# Mutating a nanobody against NusB

The target is the transcription antitermination protein NusB from Rhodobacterales.

Target sequence: MIKKNIHAEKNVSKAVSRLYTVQALFQMESDNITLEQVLSEFTNYRDKENHKLNNFVKADLALFRQILRKTIEKQSSIDQSIEGLLKEGWPIERIDPILRSIFRAACSELLLGTPPKVVINEYLDIAKAFFPAGKQCQLANGVLDALAKNIMVKENS

Starting nanobody, numbered sequentially: QVQLQESGGGLVQPGGSLRLSCAASGRGIRIFFASWFRQAPGKEREFVAVASWSGRSTFYADSVQGRFTVSRDDAKNTVYLQMNSLKPEDTAVYYCAIIAATQGSFDLDYWGQGTQVTVSS

A model of the two together, with the target as the first chain:
């Protein structure tokens, strides 16, 4: 009972951090703001308005920072990996910007060593929340699955 | 921009049931998590329940496990707390809290104004 509740709480905290990372990546692109600016805004928002009311549904800030920094560090190779999985002639700039952010965060978390099944399921959940109509979720499932397989091949080479 | 309205509170006898509702409104709202907290007079606010919108993750405080159930209606952007076998110690103001995205904002955490539940013989 107690061990099960601690595990569930950690899983929720990680899921919240993944959502915040996707939102942060989207905002950085749409508002043309730096990594340090978005980290500062995230921290100030949490401290000023909701700190005492959000004590339970608390993001895993370490995971959030790790994914966000990895995405910026490896952006070129991450984007190339994603673009290679899109249909011929379909540039990464033409997919929905939220889908792009989801794929970037997922690829980064794979590089950080999170188990591929976890990454696929968690980022697909985010995609389903933004795109309940289905076609973008089918694309997301295919791309996430392929990213996971490609990262595993690279790590073994 | 995002507003949460709790409803369904009231006075109920021990052993009774209530269903709380939390309706979320906001342009382009996408809900990811919904949670319930409660605060009894003179006590600190405590966690009651949380559910992901996908249904993949849920968990409940030990004090309500098996008696309370979180559910949702996607079409109405509404989350529910079904409270069964109510006890006097369940008396509190119940708050809905959500994690949701809206267009162009970092504001992900939203909090309702509360609804009173009183369990008294």
């Amino acid at each position: 009972m107690i061990k099960k509740n601690i595990h569930a709480e950690k899983n929720v905290s990680k899921a919240v951090s993944r959502l915040y990372t996707v939102q942060a990546l989207f905002q950085m692109e749409s508002d043309n703001i730096t990594l340090e600016q978005v980290l500062s805004e995230f921290t100030n928002y949490r401290d000023k308005e909701n700190h005492k009311l959000n004590n339970f549904v608390k993001a895993d800030l370490a995971l959030f920072r790790q994914i966000l920094r990895k995405t910026i560090e490896k952006q070129s190779s991450i984007d190339q990996s994603i673009e290679g999985l899109l249909k011929e002639g379909w540039p990464i700039e033409r997919i929905d910007p939220i889908l792009r952010s989801i794929f970037r965060a997922a690829c980064s978390e794979l590089l950080l060593g999170t188990p591929p099944k976890v990454v696929i399921n968690e980022y697909l959940d985010i995609a389903k929340a933004f795109f309940p109509a289905g076609k973008q979720c089918q694309l997301a499932n295919g791309v996430l699955d392929a990213l996971a397989k490609n990262i595993m091949v690279k790590e073994n080479s | 921009q995002v507003q949460l309205q709790e409803s369904g509170g009231g006075l109920v006898q021990p052993g009774g049931s209530l269903r709380l509702s939390c309706a979320a409104s906001g342009r382009g709202i996408r809900i990811f998590f919904a949670s319930w907290f409660r605060q009894a007079p003179g006590k600190e606010r405590e966690f009651v329940a949380v559910a992901s919108w996908s249904g993949r993750s849920t968990f409940y405080a030990d004090s309500v496990q098996g008696r309370f159930t979180v559910s949702r209606d996607d079409a109405k952007n509404t989350v529910y707390l079904q409270m069964n076998s109510l006890k006097p110690e369940d008396t509190a103001v119940y708050y809905c809290a959500i994690i949701a995205a809206t267009q162009g904002s970092f504001d992900l955490d939203y909090w309702g104004q509360g609804t009173q539940v009183t369990v008294s013989s």

All structures and binding outcomes here are computed predictions, with no experiment behind them.

## The three CDR loops

Q: With the starting nanobody as the template, what happens when S54->F and G55->S in CDR2 accompany F106->R in CDR3?

A: Predicted affinity falls sharply. In the template, F106 rests against target A24, Q27 and V38, S54 grazes target D125, and G55 makes no lasting contact. The variant cannot be placed reliably on NusB, so there are no new contacts to show which mutation does the damage. None is kept.

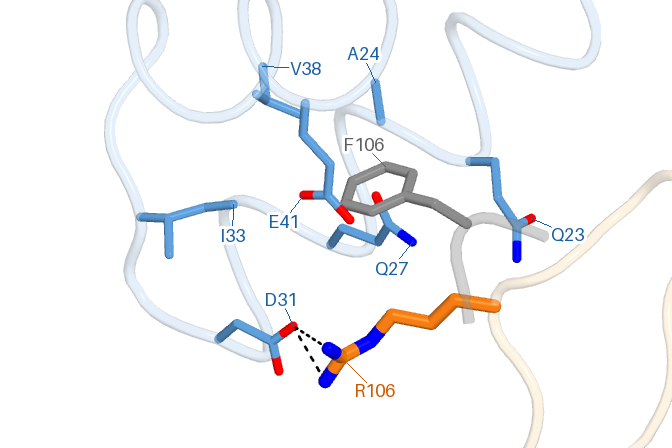
F106->R near target A24, Q27 and V38, with the old side chain gray, the new one orange and target residues blue. In every panel, a dashed line is a polar contact in that particular model; the text counts only contacts that most of the models share.

Q: What does R30->I in CDR1 do on its own?

A: The variant is less likely to bind, by the model, and is dropped. Binder R30 only brushes target A129 and F130, yet with isoleucine no dependable pose emerges. A flexible, polar side chain may suit this spot better than a branched hydrocarbon, though such light contacts hardly explain the loss.

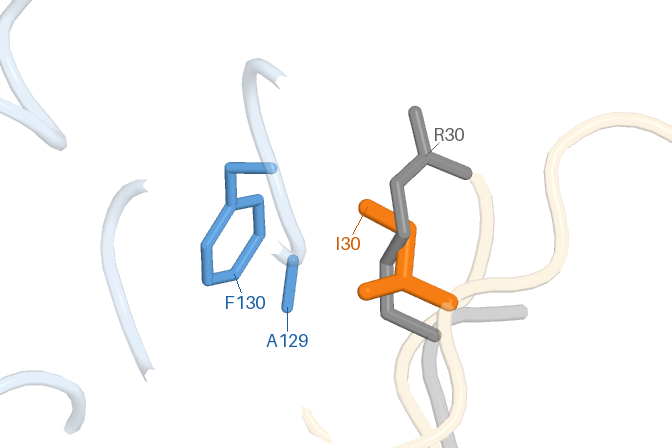
R30->I beside target A129 and F130.

Q: How does CDR3 respond to A101->T with S105->N?

A: Predicted affinity holds about level, and the template stays. Binder T101 lies against target F130, as alanine does. The backbone hydrogen bond from position 105 to target Q23 disappears, as does the contact of binder W111 with target L53, while binder F106 reaches target F130. These changes may offset one another.

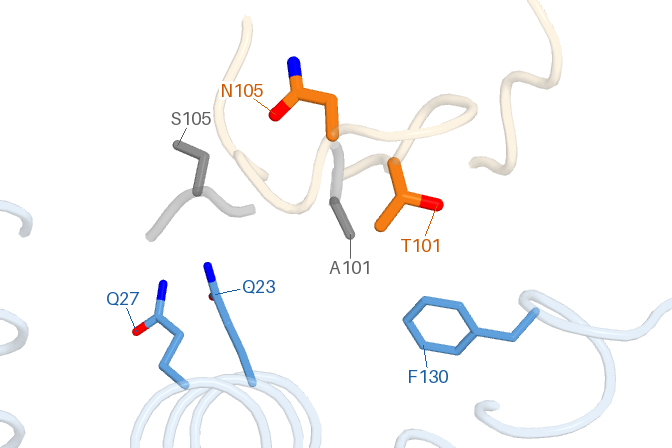
A101->T and S105->N with target Q23, Q27 and F130.

## CDR1 and the far half of CDR3

Q: What follows from S35->N in CDR1 and D109->L in CDR3?

A: The variant is about as likely to bind, by the model, and is not adopted. Position 109 exchanges a salt bridge with target R46 for hydrophobic contact with target L53. Position 35 goes from skimming target V57 to resting on target F56. The pose shifts, and binder F33 moves off target V12 and onto L19. New packing plausibly compensates for the missing charge pair.

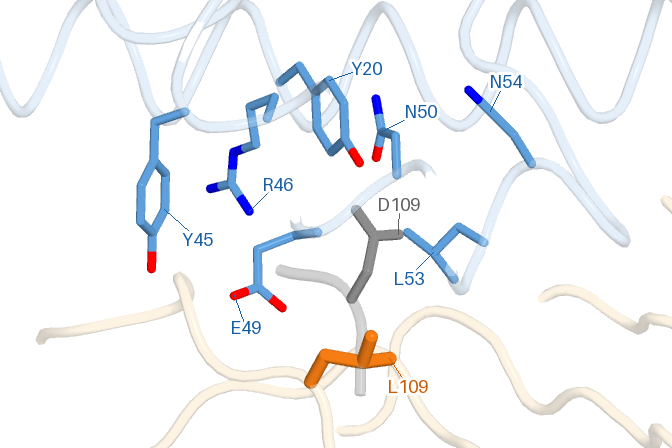
D109->L among target residues including R46, N50 and L53.

Q: And F33->I in CDR1, paired with D107->L in CDR3?

A: The pair is predicted to diminish binding and is set aside. In the template, F33 covers target V12, A15 and V16, a nonpolar helix face, and D107 leans on target Y45. The variant finds no convincing placement. Isoleucine may cover that face less well than a broad ring, but the loss of the aspartate could also matter.

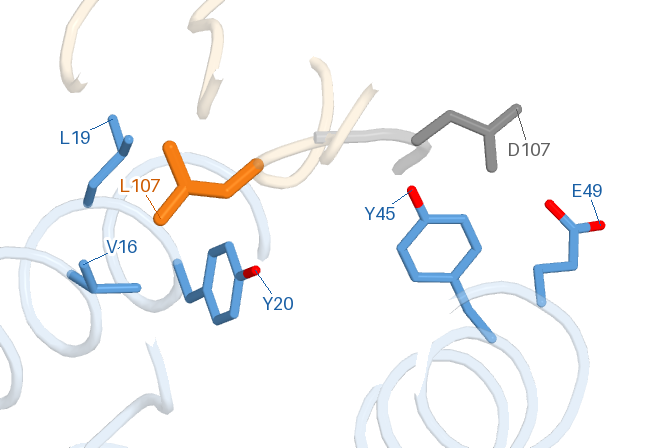
D107->L, with the variant laid onto the template's pose, near target Y20, Y45 and E49.

Q: Suppose the only mutation is D109->Y in CDR3. What then?

A: Predicted affinity is essentially unchanged, so D109 stays. Its salt bridge with target R46 gives way to a hydrogen bond from tyrosine to target Y20. Binder F106 also gains target F130, while binder F33 loses target V12. The salt bridge at 109 appears replaceable, at least when another contact takes over.

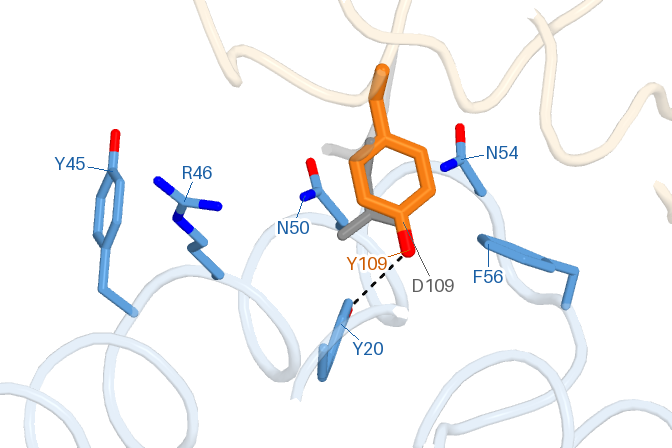
D109->Y with target Y20, Y45 and R46 among its neighbours.

Q: What about adding a charge to CDR3 with G104->E?

A: It is predicted neither to boost nor to diminish binding appreciably, and the template stands. Glycine only just reaches target Q27, and glutamate finds no steady partner. The acid probably faces solvent, where it would contribute little.

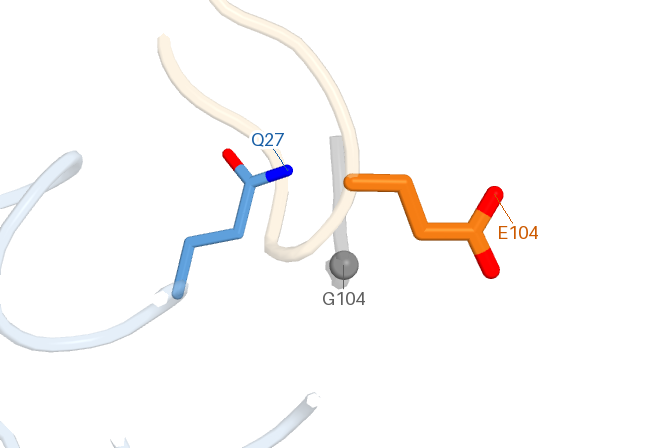
G104->E near target Q27.

Q: How do F32->M in CDR1 and L108->F in CDR3 fare together?

A: Predicted affinity rises, and this variant becomes the template. Binder M32 keeps target L19 and A129 but lacks the ring's contacts with I126 and F130. At 108, leucine against target Y20 becomes phenylalanine against target Q23. Since position 32 loses packing, the larger ring at 108 might supply the gain, but this variant cannot separate the two.

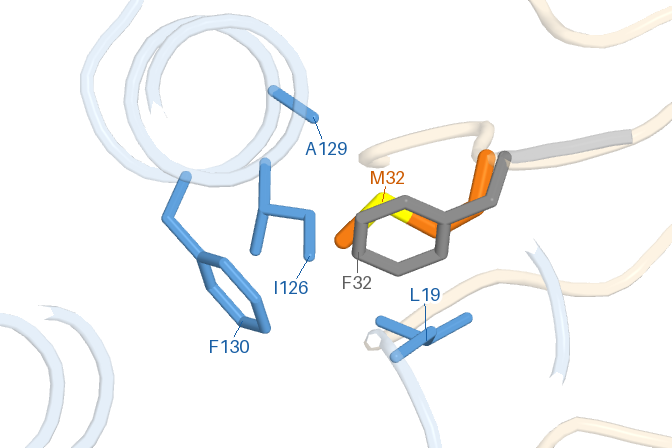
F32->M with target L19, I126, A129 and F130.

## CDR2 and the middle of CDR3

Q: What comes of S57->D in CDR2 with S105->T and F106->R in CDR3?

A: Together they are predicted to boost binding, and all three enter the template. Binder S57 touches target V12, whereas D57 also reaches N11 and A15, despite lying near the like charges of target E122 and D125. Binder T105 lightly meets target Q23, where serine has no stable partner.

Position 106 leaves target Q23, F26, I98 and F130 to form a salt bridge with target E41, and binder R30 gains a hydrogen bond to the backbone of target F130. The credit belongs to the group. F106->R also appears in the poorly performing first variant, so its company evidently matters.

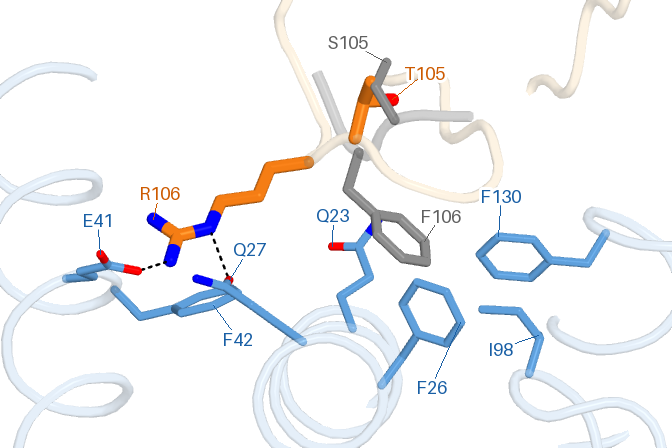
F106->R and S105->T with target Q23, F26, E41, I98 and F130.

Q: Where do R56->L in CDR2 and A101->V in CDR3 lead?

A: The variant is far less likely to bind, by the model, and is discarded. Binder R56 lies along target N121 and pairs with the charge of target D125, while leucine scarcely reaches D125. Binder V101 adds target L19 to its contact with F130, but binder D62 loses its hydrogen bond to target N5. The broken salt bridge is a natural suspect, although valine is not cleared.

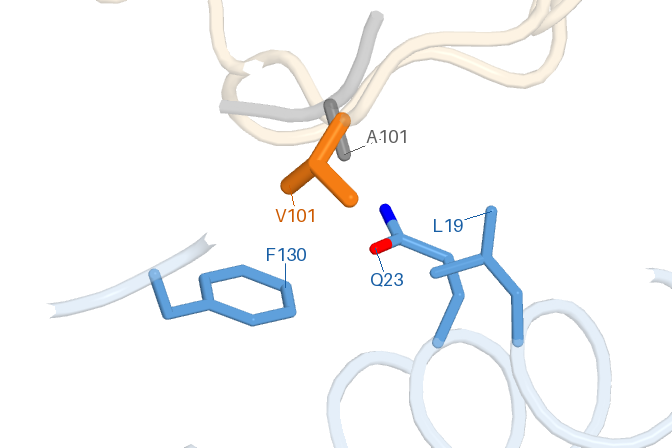
A101->V beside target L19, Q23 and F130.

Q: What if A101->V comes instead with G104->I in CDR3 and S54->N in CDR2?

A: Predicted affinity falls steeply, leaving the template as it is. Binder N54 retains the hydrogen bond to target D125, and V101 stays on target F130. Where glycine merely grazes target F26, I104 nestles against F26, I98 and F130 and makes a backbone hydrogen bond to target Q23.

However, the pose shifts, separating binder R56 from target N121 and binder V50 from target V12. Local gains may come at the expense of the overall fit. Both variants containing V101 do badly, but neither isolates it.

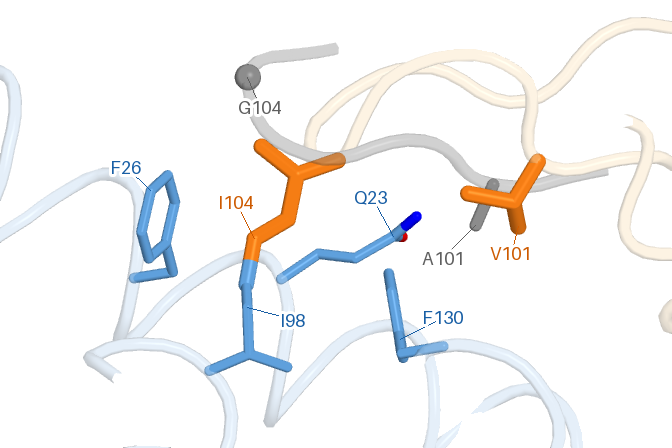
G104->I and A101->V with target Q23, F26, I98 and F130.

## The helix faces and the patch around target F130

Q: What is the effect of R30->V and F33->L in CDR1, plus F59->N in CDR2?

A: They are predicted to diminish binding greatly, and none is retained. In the template, R30 contacts target A129 and F130, F33 covers target A15, V16 and L19, and F59 lies across target N5, A8 and E9. The variant has no trustworthy pose. Shrinking all three side chains probably removes too much contact surface, in keeping with the earlier variants at 30 and 33.

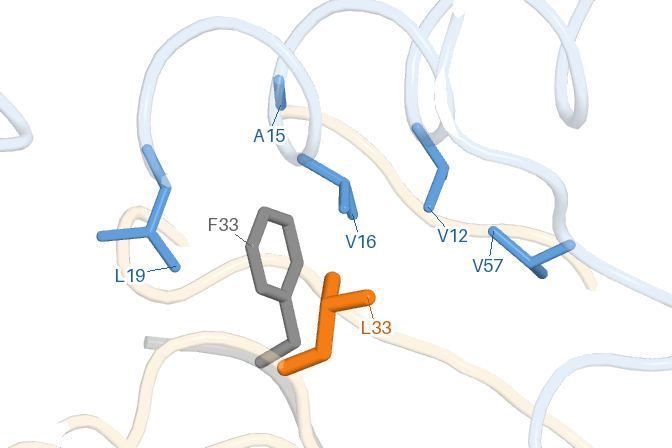
F33->L with target V12, A15, V16, L19 and V57.

Q: How does the single CDR3 mutation T105->D turn out?

A: Predicted affinity falls a long way, so threonine remains. Binder T105 makes only glancing contact with target Q23, and aspartate holds on to nothing. Binder R106 gains a salt bridge with target D31, but binder R30 loses both its packing and its hydrogen bond at target F130. The charge may rearrange the loop, though the contacts at 105 do not explain so large a drop.

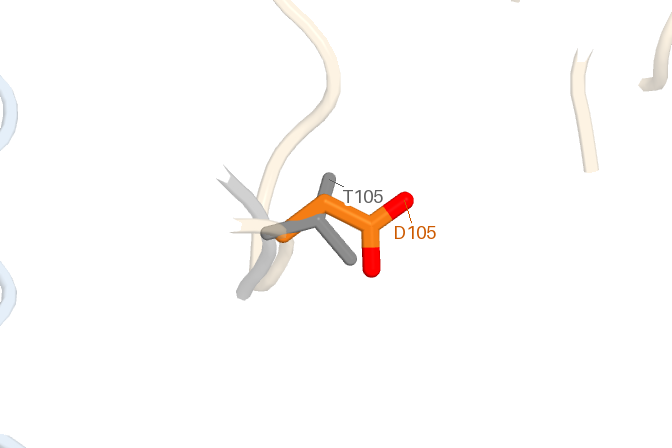
T105->D, with no target residue close enough to be drawn.

Q: What happens when M32->F restores the starting residue in CDR1?

A: The variant is far more likely to bind, by the model, and becomes the template. Methionine here touches target L19 and I126, whereas phenylalanine spans target L19, A129 and F130. A rigid ring seems to fit this hydrophobic patch better than a flexible chain.

The pose shifts as well. Binder F37 and I99 gain target L53, and binder D57 moves away from the like charge of target D125, although binder R30 gives up its hydrogen bond. In hindsight, the earlier paired variant may have improved despite M32.

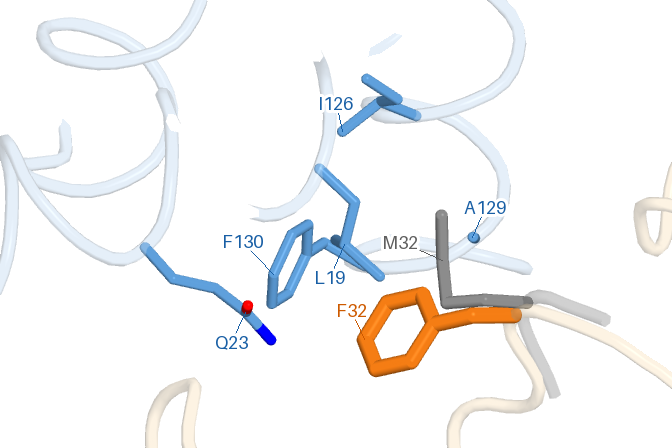
M32->F with target L19, Q23, I126, A129 and F130.

Q: What do F32->Y in CDR1 and the CDR3 reversions R106->F and F108->L produce?

A: They are predicted to diminish binding severely and are not kept. Binder Y32 holds target L19 and A129 but trades F130 for D125 and I126. Position 106 gives up a salt bridge, by now with target E49, to rest on target Q23. Position 108 goes from skirting target E49 and N50 to lying against R46.

In the shifted pose, binder F37 loses target L53 and binder D57 again approaches target D125. A hydroxyl in a nonpolar patch, the lost charge pair and renewed repulsion could each contribute.

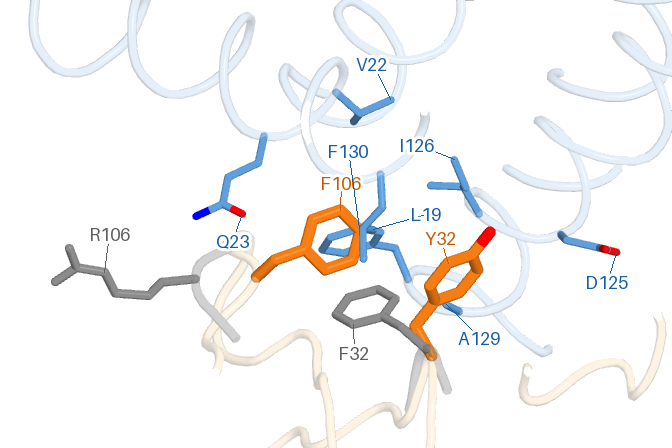
F32->Y and R106->F with target L19, Q23, D125, I126, A129 and F130.

## The whole interface

The best design is the template produced by M32->F. It differs from the start by S57->D, S105->T, F106->R and L108->F, and its predicted affinity is far higher.

Final sequence: QVQLQESGGGLVQPGGSLRLSCAASGRGIRIFFASWFRQAPGKEREFVAVASWSGRDTFYADSVQGRFTVSRDDAKNTVYLQMNSLKPEDTAVYYCAIIAATQGTRDFDYWGQGTQVTVSS

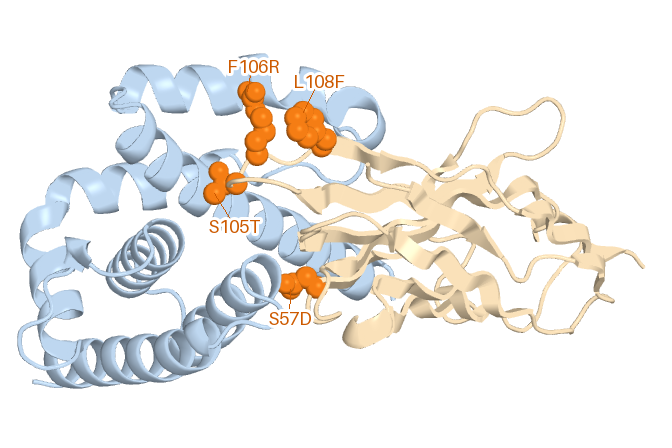
The final complex, with the target pale blue, the binder pale orange and side chains that differ from the start as orange spheres.

The predictions favor aromatic cover for NusB's helix faces: binder F32 on target L19, A129 and F130, binder F33 on target A15, V16 and L19, and binder F59 on target N5, A8 and E9. Of these, only F32 is supported by a single mutation. Framework residues F37, F47 and W111, never varied, cover target L53 and F56.

Around this packing, they favor complementary polar groups. Binder R56 and S54 engage target D125, binder R106 pairs with target E49, and binder D107 with target R46. Arginine is preferred to isoleucine at 30. Position 105 suits a small, neutral threonine, which ends up against target Q23, F26, I98 and F130. Binder D57 and F108 are supported only in combination, and position 109 is tolerant in the starting design.

The predictions argue against isoleucine at 30, methionine at 32 and aspartate at 105. Less certainly, because the mutations come in groups, they disfavor tyrosine at 32, valine at 101, losing the rings at 33 and 59, and removing the positive charges at 56 and 106.